Nanobody design against a toxin from Idiomarinaceae

Target, the Idiomarinaceae toxin: MRIKISPLAKNDIKAIARYTEQRWGRSKRQSYLKALDSRIMQLADFPESGVACDEILPNYRKLSFNQHLIFYRRLNVESLLIVRILHQSMDVKL

Starting nanobody, numbered sequentially along the chain: EVQLLESGGGLVQPGGSLRLSCAASGRGFNIYDVGWFRQAPGKGREFVATIDDEGGYTYYGDSVKGRFTISRDNSKNTAYLQMNSLRAEDTAVYYCAAQSPGRRPLRRESDALYWGQGTQVTVSS

Computed backbone of the complex, before any changes:
């Protein structure tokens, strides 16, 4: 299964990078981003591992990572699209 | 996690050409922006070129613009730096780097998550 990252999710990753650096410094930012990437890559092997989000959007799934939620859906038979990566305290707007 | 390995460095005469390769192992090469940096003796790392995850955006440092071309082949998990019209000032260790996807290209070494070991390029008569 191939992973693709939406433009909005790329923007979310950039915001996470700024937030983690400001709060915990560059070393923690680097380790947090590596761990996030690793969690996203788990979806390549286990695309159904997230929890269905039918109450928000049909056909979307969410996967937790620390204090963030990774929202994704199947793009086609070979690919998953990472749609957003939002802090769990945020209102969900997809 | 991705591991990066540079190759293609060597000794070349001024005006010559080299093609550097950055081979990735591990997963997810296609989600990363890739860049090349170089470090001449006694200097810090200098930005050379960057390419986004799908190859749709490239950007070059002023000192190499027009002479160097960055490219990638995600099916081979490899990025390339074609270096033409080489000058003595291009002598350096060249490093491949990757960052998590973002809207800005990889231009700052502090934004890189992964680094290769480097390959030496020497431009000399």
């Amino acid at each position: 299964m191939r992973i693709k990252i939406s433009p909005l999710a790329k923007n979310d990753i950039k915001a996470i990078a700024r937030y983690t650096e400001q709060r915990w410094g560059r070393s923690k930012r680097q380790s947090y981003l590596k761990a996030l990437d690793s969690r996203i890559m788990q979806l390549a092997d286990f695309p159904e591992s997230g929890v269905a989000c039918d109450e928000i959007l049909p056909n979307y799934r969410k996967l937790s990572f620390n204090q963030h939620l990774i929202f994704y859906r199947r793009l086609n038979v070979e690919s998953l699209l990472i749609v957003r990566i939002l802090h769990q305290s945020m209102d969900v707007k997809l | 996690e991705v591991q990066l390995l540079e190759s293609g460095g060597g000794l070349v005469q001024p005006g010559g050409s080299l093609r550097l390769s950055c081979a990735a192992s591990g997963r997810g090469f296609n989600i990363y922006d890739v860049g090349w940096f170089r470090q001449a003796p006694g200097k810090g790392r200098e930005f050379v070129a960057t390419i986004d995850d799908e190859g749709g955006y490239t950007y070059y440092g002023d000192s190499v613009k027009g002479r160097f071309t960055i490219s990638r082949d995600n099916s081979k998990n490899t990025a390339y730096l074609q270096m033409n019209s080489l000058r003595a000032e291009d002598t350096a260790v060249y490093y491949c780097a990757a960052q998590s996807p973002g809207r800005r290209p990889l231009r700052r070494e502090s934004d890189a998550l992964y680094w290769g070991q480097g390959t030496q390029v020497t431009v000399s008569s």

All structures and binding effects described here were computed, and none was measured.

1. The starting design was the first template, and the first variant paired R104Q with L113Y in its CDR3 loop. Arg104 had sat near the target's like-charged Lys14 and Arg18, while Leu113 had packed against the target's helical Gln30, Leu33 and Lys34. When both swaps were introduced, predicted binding declined sharply. No reliable pose emerged, so neither swap could be singled out. The template was kept.

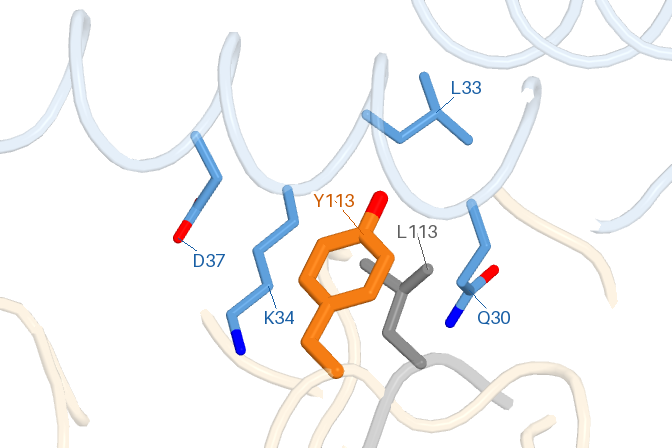
L113Y beside target Gln30, Leu33, Lys34 and Asp37, with the old side chain gray, the new one orange and target residues blue. Throughout, dashed lines are the polar contacts of just the one model drawn; the text counts only contacts that most of the models share.

2. P101I and S110A also lay in CDR3. Pro101 had rested on the target's Lys10 and Ile13, and Ser110 had touched target Arg26 and formed a backbone hydrogen bond to Arg29. The computed result was weaker binding, and the pair was dropped. Ile101 met Ile5 and Lys10 on the target but missed Ile13, while Ala110 kept only the backbone bond. Losing proline's rigidity may have loosened the loop, though either swap could have contributed.

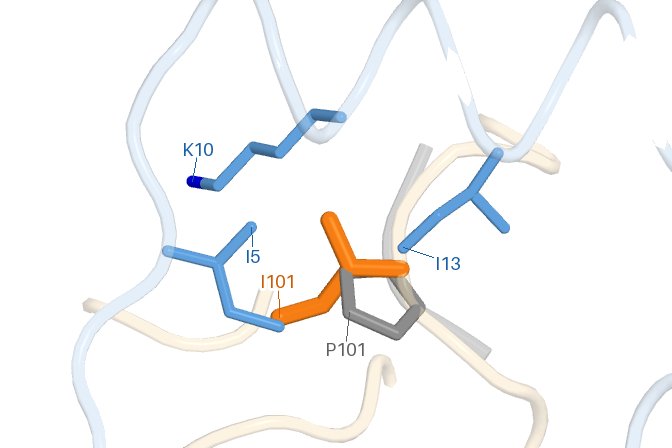
P101I with target Ile5, Lys10 and Ile13.

3. P101R replaced the same proline, while Y114N removed a CDR3 ring that had leaned on the target's Lys34. Predicted binding deteriorated greatly, and the template stayed. The complex could not be modelled with confidence. A positive arginine near target Lys10 and the loss of aromatic packing were both plausible causes.

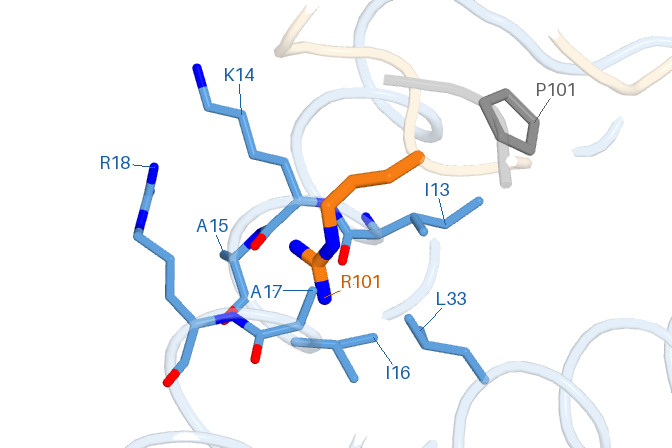
P101R laid onto the template's pose, near target Ile13, Lys14, Ala17 and Leu33.

4. R27K altered CDR1, where Arg27 had formed a salt bridge with the target's Asp45, packed on Met41 and hydrogen-bonded to that methionine's backbone. With lysine introduced, predicted binding held steady, and the swap was not adopted. Lys27 lost the Met41 contacts but lay against Asp45 and preserved the salt bridge. The charge therefore seemed to matter more than the group carrying it.

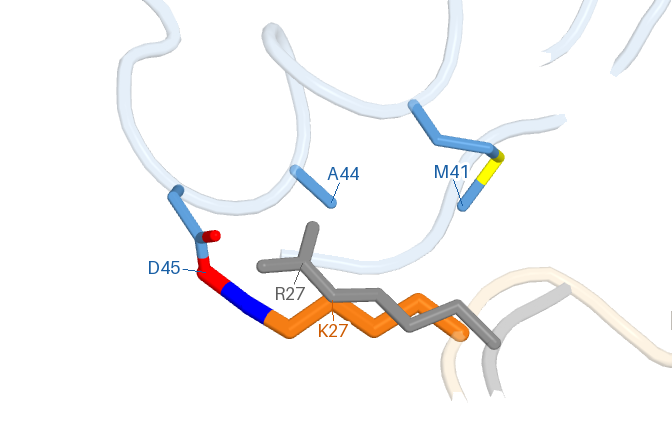
R27K with target Met41, Ala44 and Asp45.

5. N30S and I31Y changed neighbours in CDR1. Asn30 had hydrogen-bonded to the backbone of target Ile3, and Ile31 had packed on target Ile5 and Met41. Much tighter binding was computed, and this variant became the template. Ser30 made no lasting contact, but Tyr31 spanned the target's Ile5, Asp37, Ile40 and Met41 and hydrogen-bonded to Asp37. Tyrosine plausibly suited this junction of strand and helix, offering a ring to the nonpolar residues and a hydroxyl to the acid. The swaps arrived together, however, so their shares were unresolved.

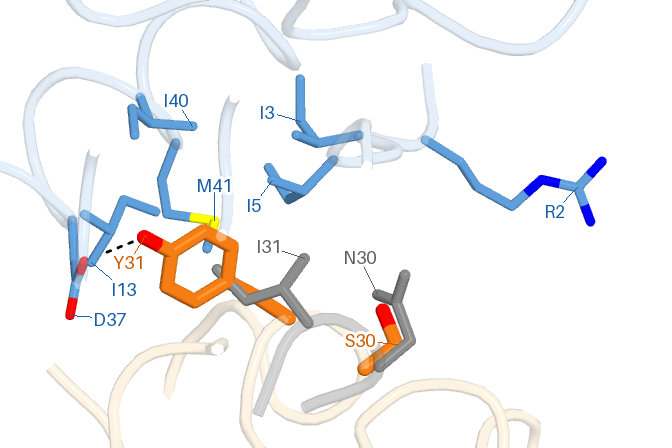
I31Y and N30S with target Ile3, Ile5, Asp37, Ile40 and Met41.

6. Y31I removed that tyrosine from the target's Ile5, Asp37, Ile40 and Met41, while L113D put an acid where leucine had met target Gln30, Leu33 and Lys34. Predicted binding fell far below the template's, and both swaps were discarded. The nanobody took a different pose, with Ile31 on target Lys10 and Ile13. Asp113 formed a salt bridge with target Arg29 and both touched and hydrogen-bonded to Gln30. These new contacts apparently could not replace the packing lost at the two sites.

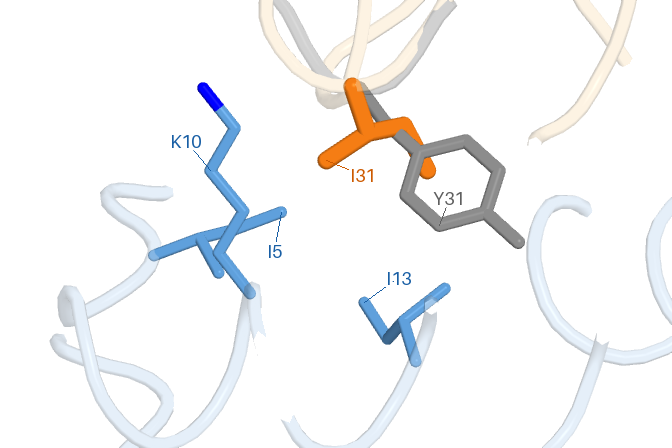
Y31I with target Ile5, Lys10 and Ile13, the earlier binder laid onto the new pose.

7. L113A alone trimmed the side chain that had covered the target's Gln30, Leu33 and Lys34. When it entered the template, predicted binding declined steeply, so leucine stayed. Ala113 made only a backbone hydrogen bond to target Lys34. Elsewhere, the binder's Tyr32 lost target Asp37 and its Arg103 lost target Asn11. A methyl group was probably too small to fill the leucine's place, and the disturbance seemed to spread across the interface.

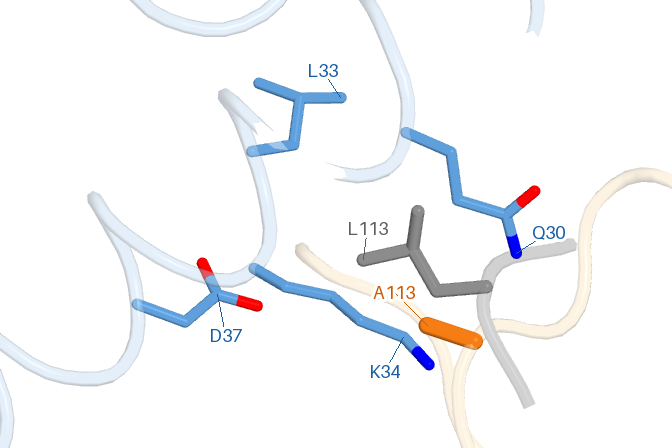
L113A with target Gln30, Leu33, Lys34 and Asp37.

8. G102Y added a side chain in CDR3, where glycine had only grazed the target's Lys10. The calculation gave tighter binding, and the variant became the template. Tyr102 lay along a target helix, against Ile13, Lys14 and Ala17. Packing also appeared between binder Tyr32 and target Met41, binder Pro101 and target Ile13, and binder Arg103 and target Pro7. The gain likely came from covering unused nonpolar surface, perhaps helped by a stiffer loop without glycine.

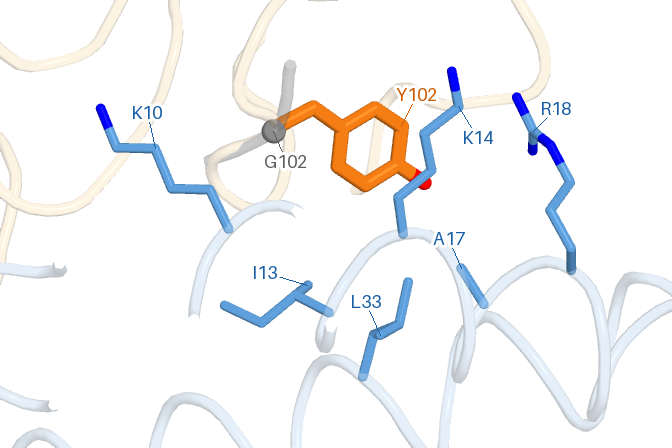
G102Y with target Lys10, Ile13, Lys14 and Ala17.

9. E109D shortened a CDR3 acid that had just brushed the target's Arg26, and L113F enlarged the residue on target Gln30, Leu33 and Lys34. Modelled binding deteriorated markedly, and neither swap was kept. Asp109 had no stable partner, whereas Phe113 retained the leucine's contacts and also reached target Asp37. The binder's Pro101, Arg103 and Ser110 each lost a contact, although CDR1 gained some. The bulkier ring may have displaced CDR3, but the shorter acid could not be excluded as a cause.

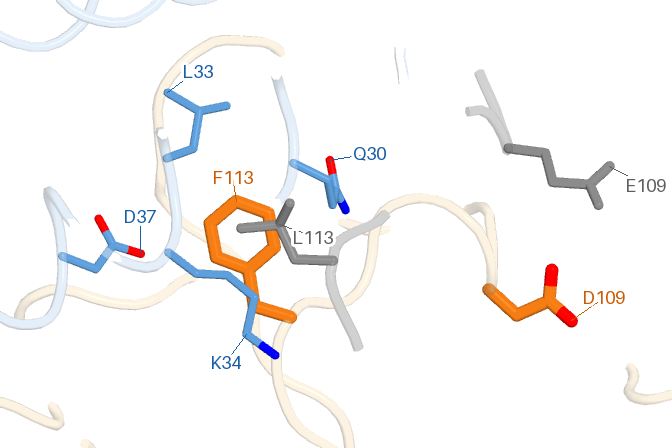
L113F, from the variant also carrying E109D, with target Gln30, Leu33, Lys34 and Asp37.

10. S100V replaced a CDR3 serine that had hydrogen-bonded to the target's Asp37. Once valine was introduced, predicted binding declined severely, and serine was retained. Val100 pressed against Asp37 without the bond, and binder Tyr32 and Pro101 slipped off target Met41 and Ile13, respectively. The binder's Tyr114 picked up a hydrogen bond to Asp37, evidently too little compensation. A branched, nonpolar group was probably a poor neighbour for this carboxylate.

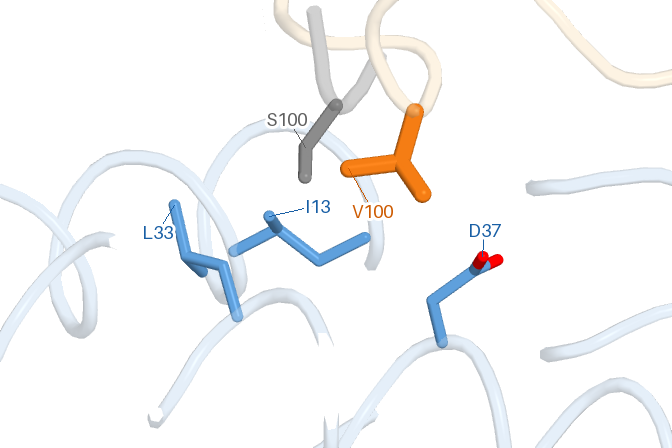
S100V with target Ile13, Leu33 and Asp37.

11. Y31L and Y102A removed two rings. Tyr31 had covered the target's Ile5, Asp37, Ile40 and Met41, and Tyr102 its Ile13, Lys14 and Ala17. Far weaker binding was computed, leaving the template unchanged. Leu31 touched target Ile3, Ile5 and Met41 but not Asp37 or Ile40, while Ala102 kept target Ile13 and Lys14 but fell short of Ala17. The binder's Ser100 also lost its bond to Asp37. Thinner packing and fewer bonds to that acid were likely causes, though this pair could not apportion them.

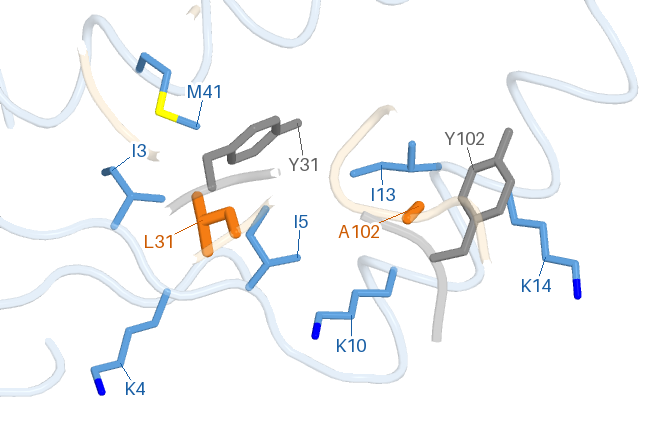
Y31L and Y102A with target Ile3, Ile5, Ile13, Lys14 and Met41.

12. R103A and L106D both lay in CDR3. Arg103 had packed on the target's Pro7 and Asn11, whereas Leu106 had no consistent target contact. Predicted binding held level with the template, which was kept. Ala103 scarcely reached the target, but Asp106 formed salt bridges with target Lys14 and Arg18. The target's Glu21 now paired with binder Arg108 and also lay near the like-charged binder Asp111. Gains and losses may have cancelled, or these exposed contacts may simply have counted for little.

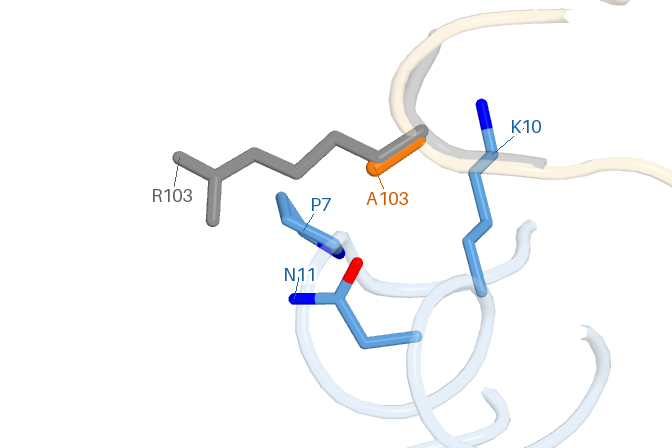
R103A with target Pro7, Lys10 and Asn11.

13. L113E placed a charge where leucine had packed on the target's Gln30, Leu33 and Lys34. With this swap in the template, predicted binding dropped heavily, and it was rejected. No dependable pose was found. Although target Lys34 offered an opposite charge, burying a carboxylate against Leu33 would probably be costly. Together with the alanine variant, this suggested a need for a nonpolar side chain of adequate size.

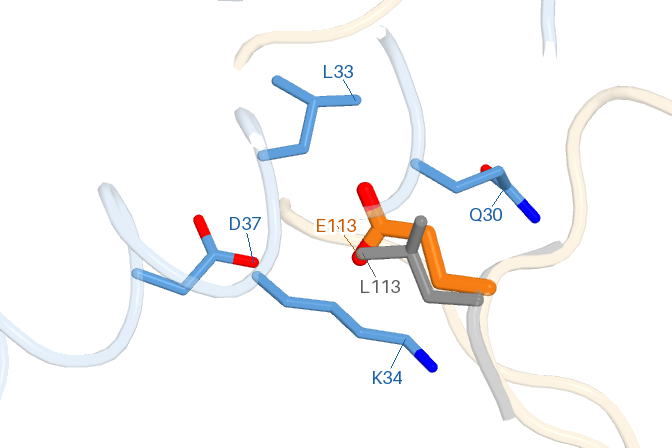
L113E laid onto the template's pose, with target Gln30, Leu33, Lys34 and Asp37.

14. Y31L was next made alone, replacing the tyrosine that had packed on the target's Ile5, Asp37, Ile40 and Met41 and hydrogen-bonded to Asp37. The computed outcome was much weaker binding, so tyrosine remained. Leu31 again reached only target Ile3, Ile5 and Met41. The binder's Tyr32, Ser100 and Pro101 each lost a contact, and new hydrogen bonds elsewhere did not make up the difference. This swap could by itself account for the loss in variant 11, and it implied that nonpolar bulk alone was insufficient here.

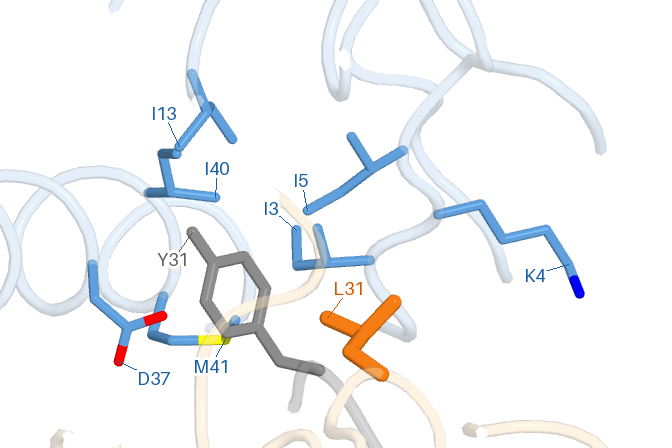
Y31L with target Ile3, Ile5, Asp37, Ile40 and Met41.

15. R27Y and Y32T changed CDR1. Arg27 had paired with the target's Asp45, while Tyr32 had hydrogen-bonded to target Asp37 and packed on both Asp37 and Met41. Predicted binding deteriorated sharply, and the pair was set aside. The modelled pose was too uncertain to interpret. Tyrosine could not supply the salt bridge and threonine lacked the ring's reach, so either loss might have been responsible.

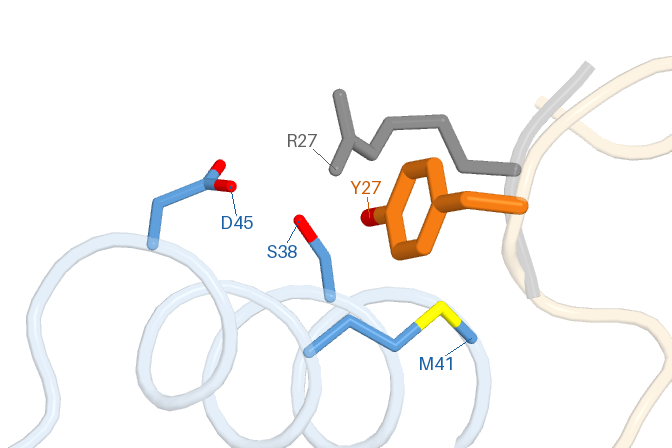
R27Y laid onto the template's pose, with target Ser38, Met41 and Asp45.

16. Y31R replaced the ring on the target's Ile5, Asp37, Ile40 and Met41, and R103H replaced the arginine on target Pro7 and Asn11. When both were introduced, predicted binding declined greatly, and the template stood. Arg31 formed a salt bridge with target Asp37 and touched Ile3, Ile5 and Met41, but missed Ile40. His103 met target Lys10 and Asn11 and made a backbone hydrogen bond to Lys14. A flexible, charged chain probably fitted position 31 less well than a ring, although histidine's share was unknown.

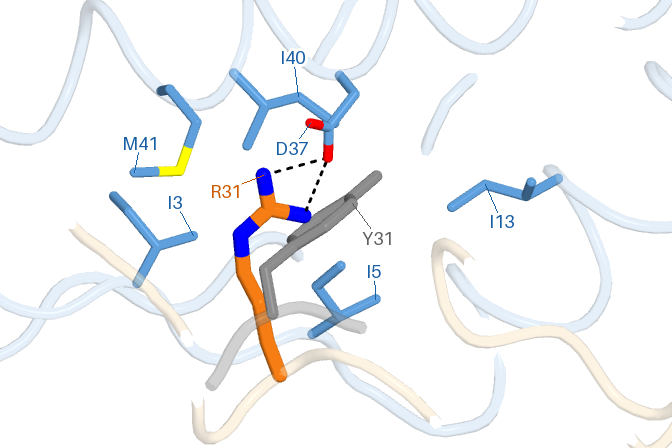
Y31R with target Ile3, Ile5, Asp37, Ile40 and Met41.

17. Y102V shrank the residue lying on the target's Ile13, Lys14 and Ala17, while S110A removed the hydroxyl from the serine beside target Arg26 and Arg29. Computed binding was essentially unaltered, and the swaps were not carried forward. Val102 still packed on target Ile13 and Lys14, and Ala110 kept both of the serine's contacts. A smaller nonpolar group therefore seemed adequate at position 102. The tolerance of alanine also hinted that P101I had caused the loss in variant 2, albeit on a different template.

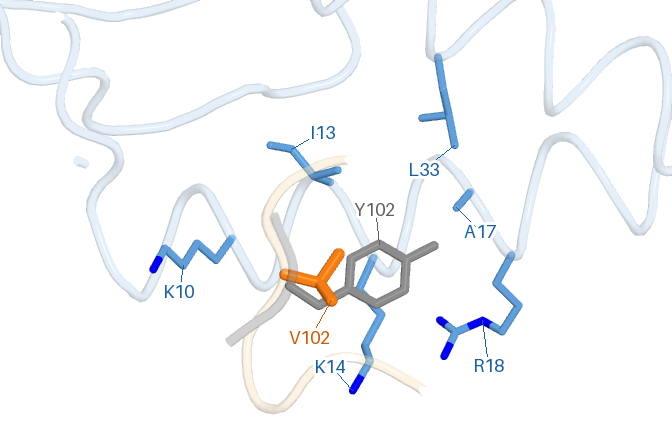
Y102V with target Ile13, Lys14 and Ala17.

18. S30G changed a CDR1 serine with no regular target contact, and D111E lengthened a CDR3 acid that had formed salt bridges with the target's Arg18 and Arg29. Predicted binding stayed about level with the template, which was retained. Gly30 likewise had no steady partner. Glu111 kept target Arg29 but lost Arg18 and approached the like-charged Glu21. The surviving salt bridge was apparently sufficient.

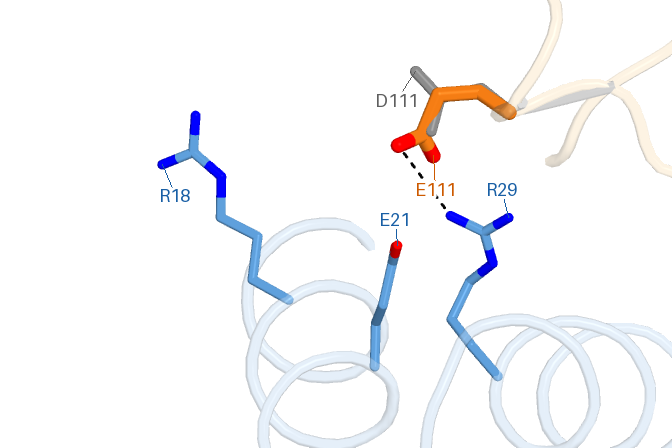
D111E with target Arg18, Glu21 and Arg29.

The best design overall was variant 8, carrying N30S, I31Y and G102Y. It had a confidently modelled interface and was predicted to bind far better than the starting nanobody.

Final sequence: EVQLLESGGGLVQPGGSLRLSCAASGRGFSYYDVGWFRQAPGKGREFVATIDDEGGYTYYGDSVKGRFTISRDNSKNTAYLQMNSLRAEDTAVYYCAAQSPYRRPLRRESDALYWGQGTQVTVSS

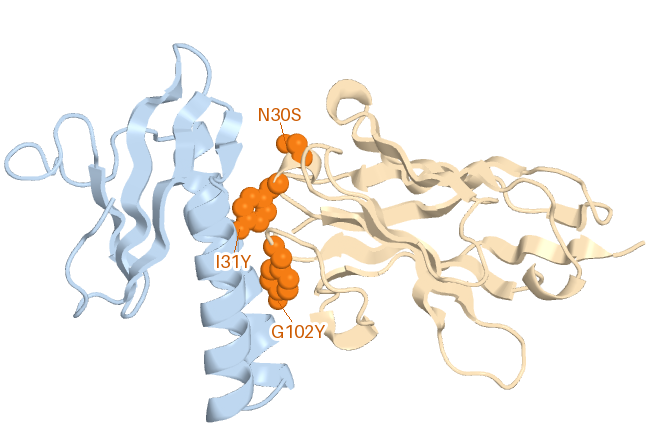
The whole final complex, with the target pale blue, the binder pale orange and side chains that differ from the start as orange spheres.

The predictions favored a binder that surrounded the target's Asp37 with hydrogen-bond donors while covering the nonpolar surface nearby. Single swaps most clearly supported three binder residues: Tyr31, with its ring and hydroxyl, at target Ile5, Asp37, Ile40 and Met41; the small, polar Ser100 at target Asp37; and the medium-sized, nonpolar Leu113 at target Gln30, Leu33 and Lys34. At binder position 102 they favored a side chain on target Ile13 and Lys14, with tyrosine preferred to glycine and valine apparently serviceable.

Less directly, they favored keeping the binder's Tyr32, Pro101 and Tyr114, a positive charge at position 27 facing target Asp45, and an acid at 111 facing target Arg29. Binder positions 30, 103, 106 and 110 looked more forgiving, though they were changed only in pairs. The predictions argued against removing the tyrosine at 31, placing valine against target Asp37, or shrinking or charging the leucine at 113, and possibly against an aromatic ring at that last position.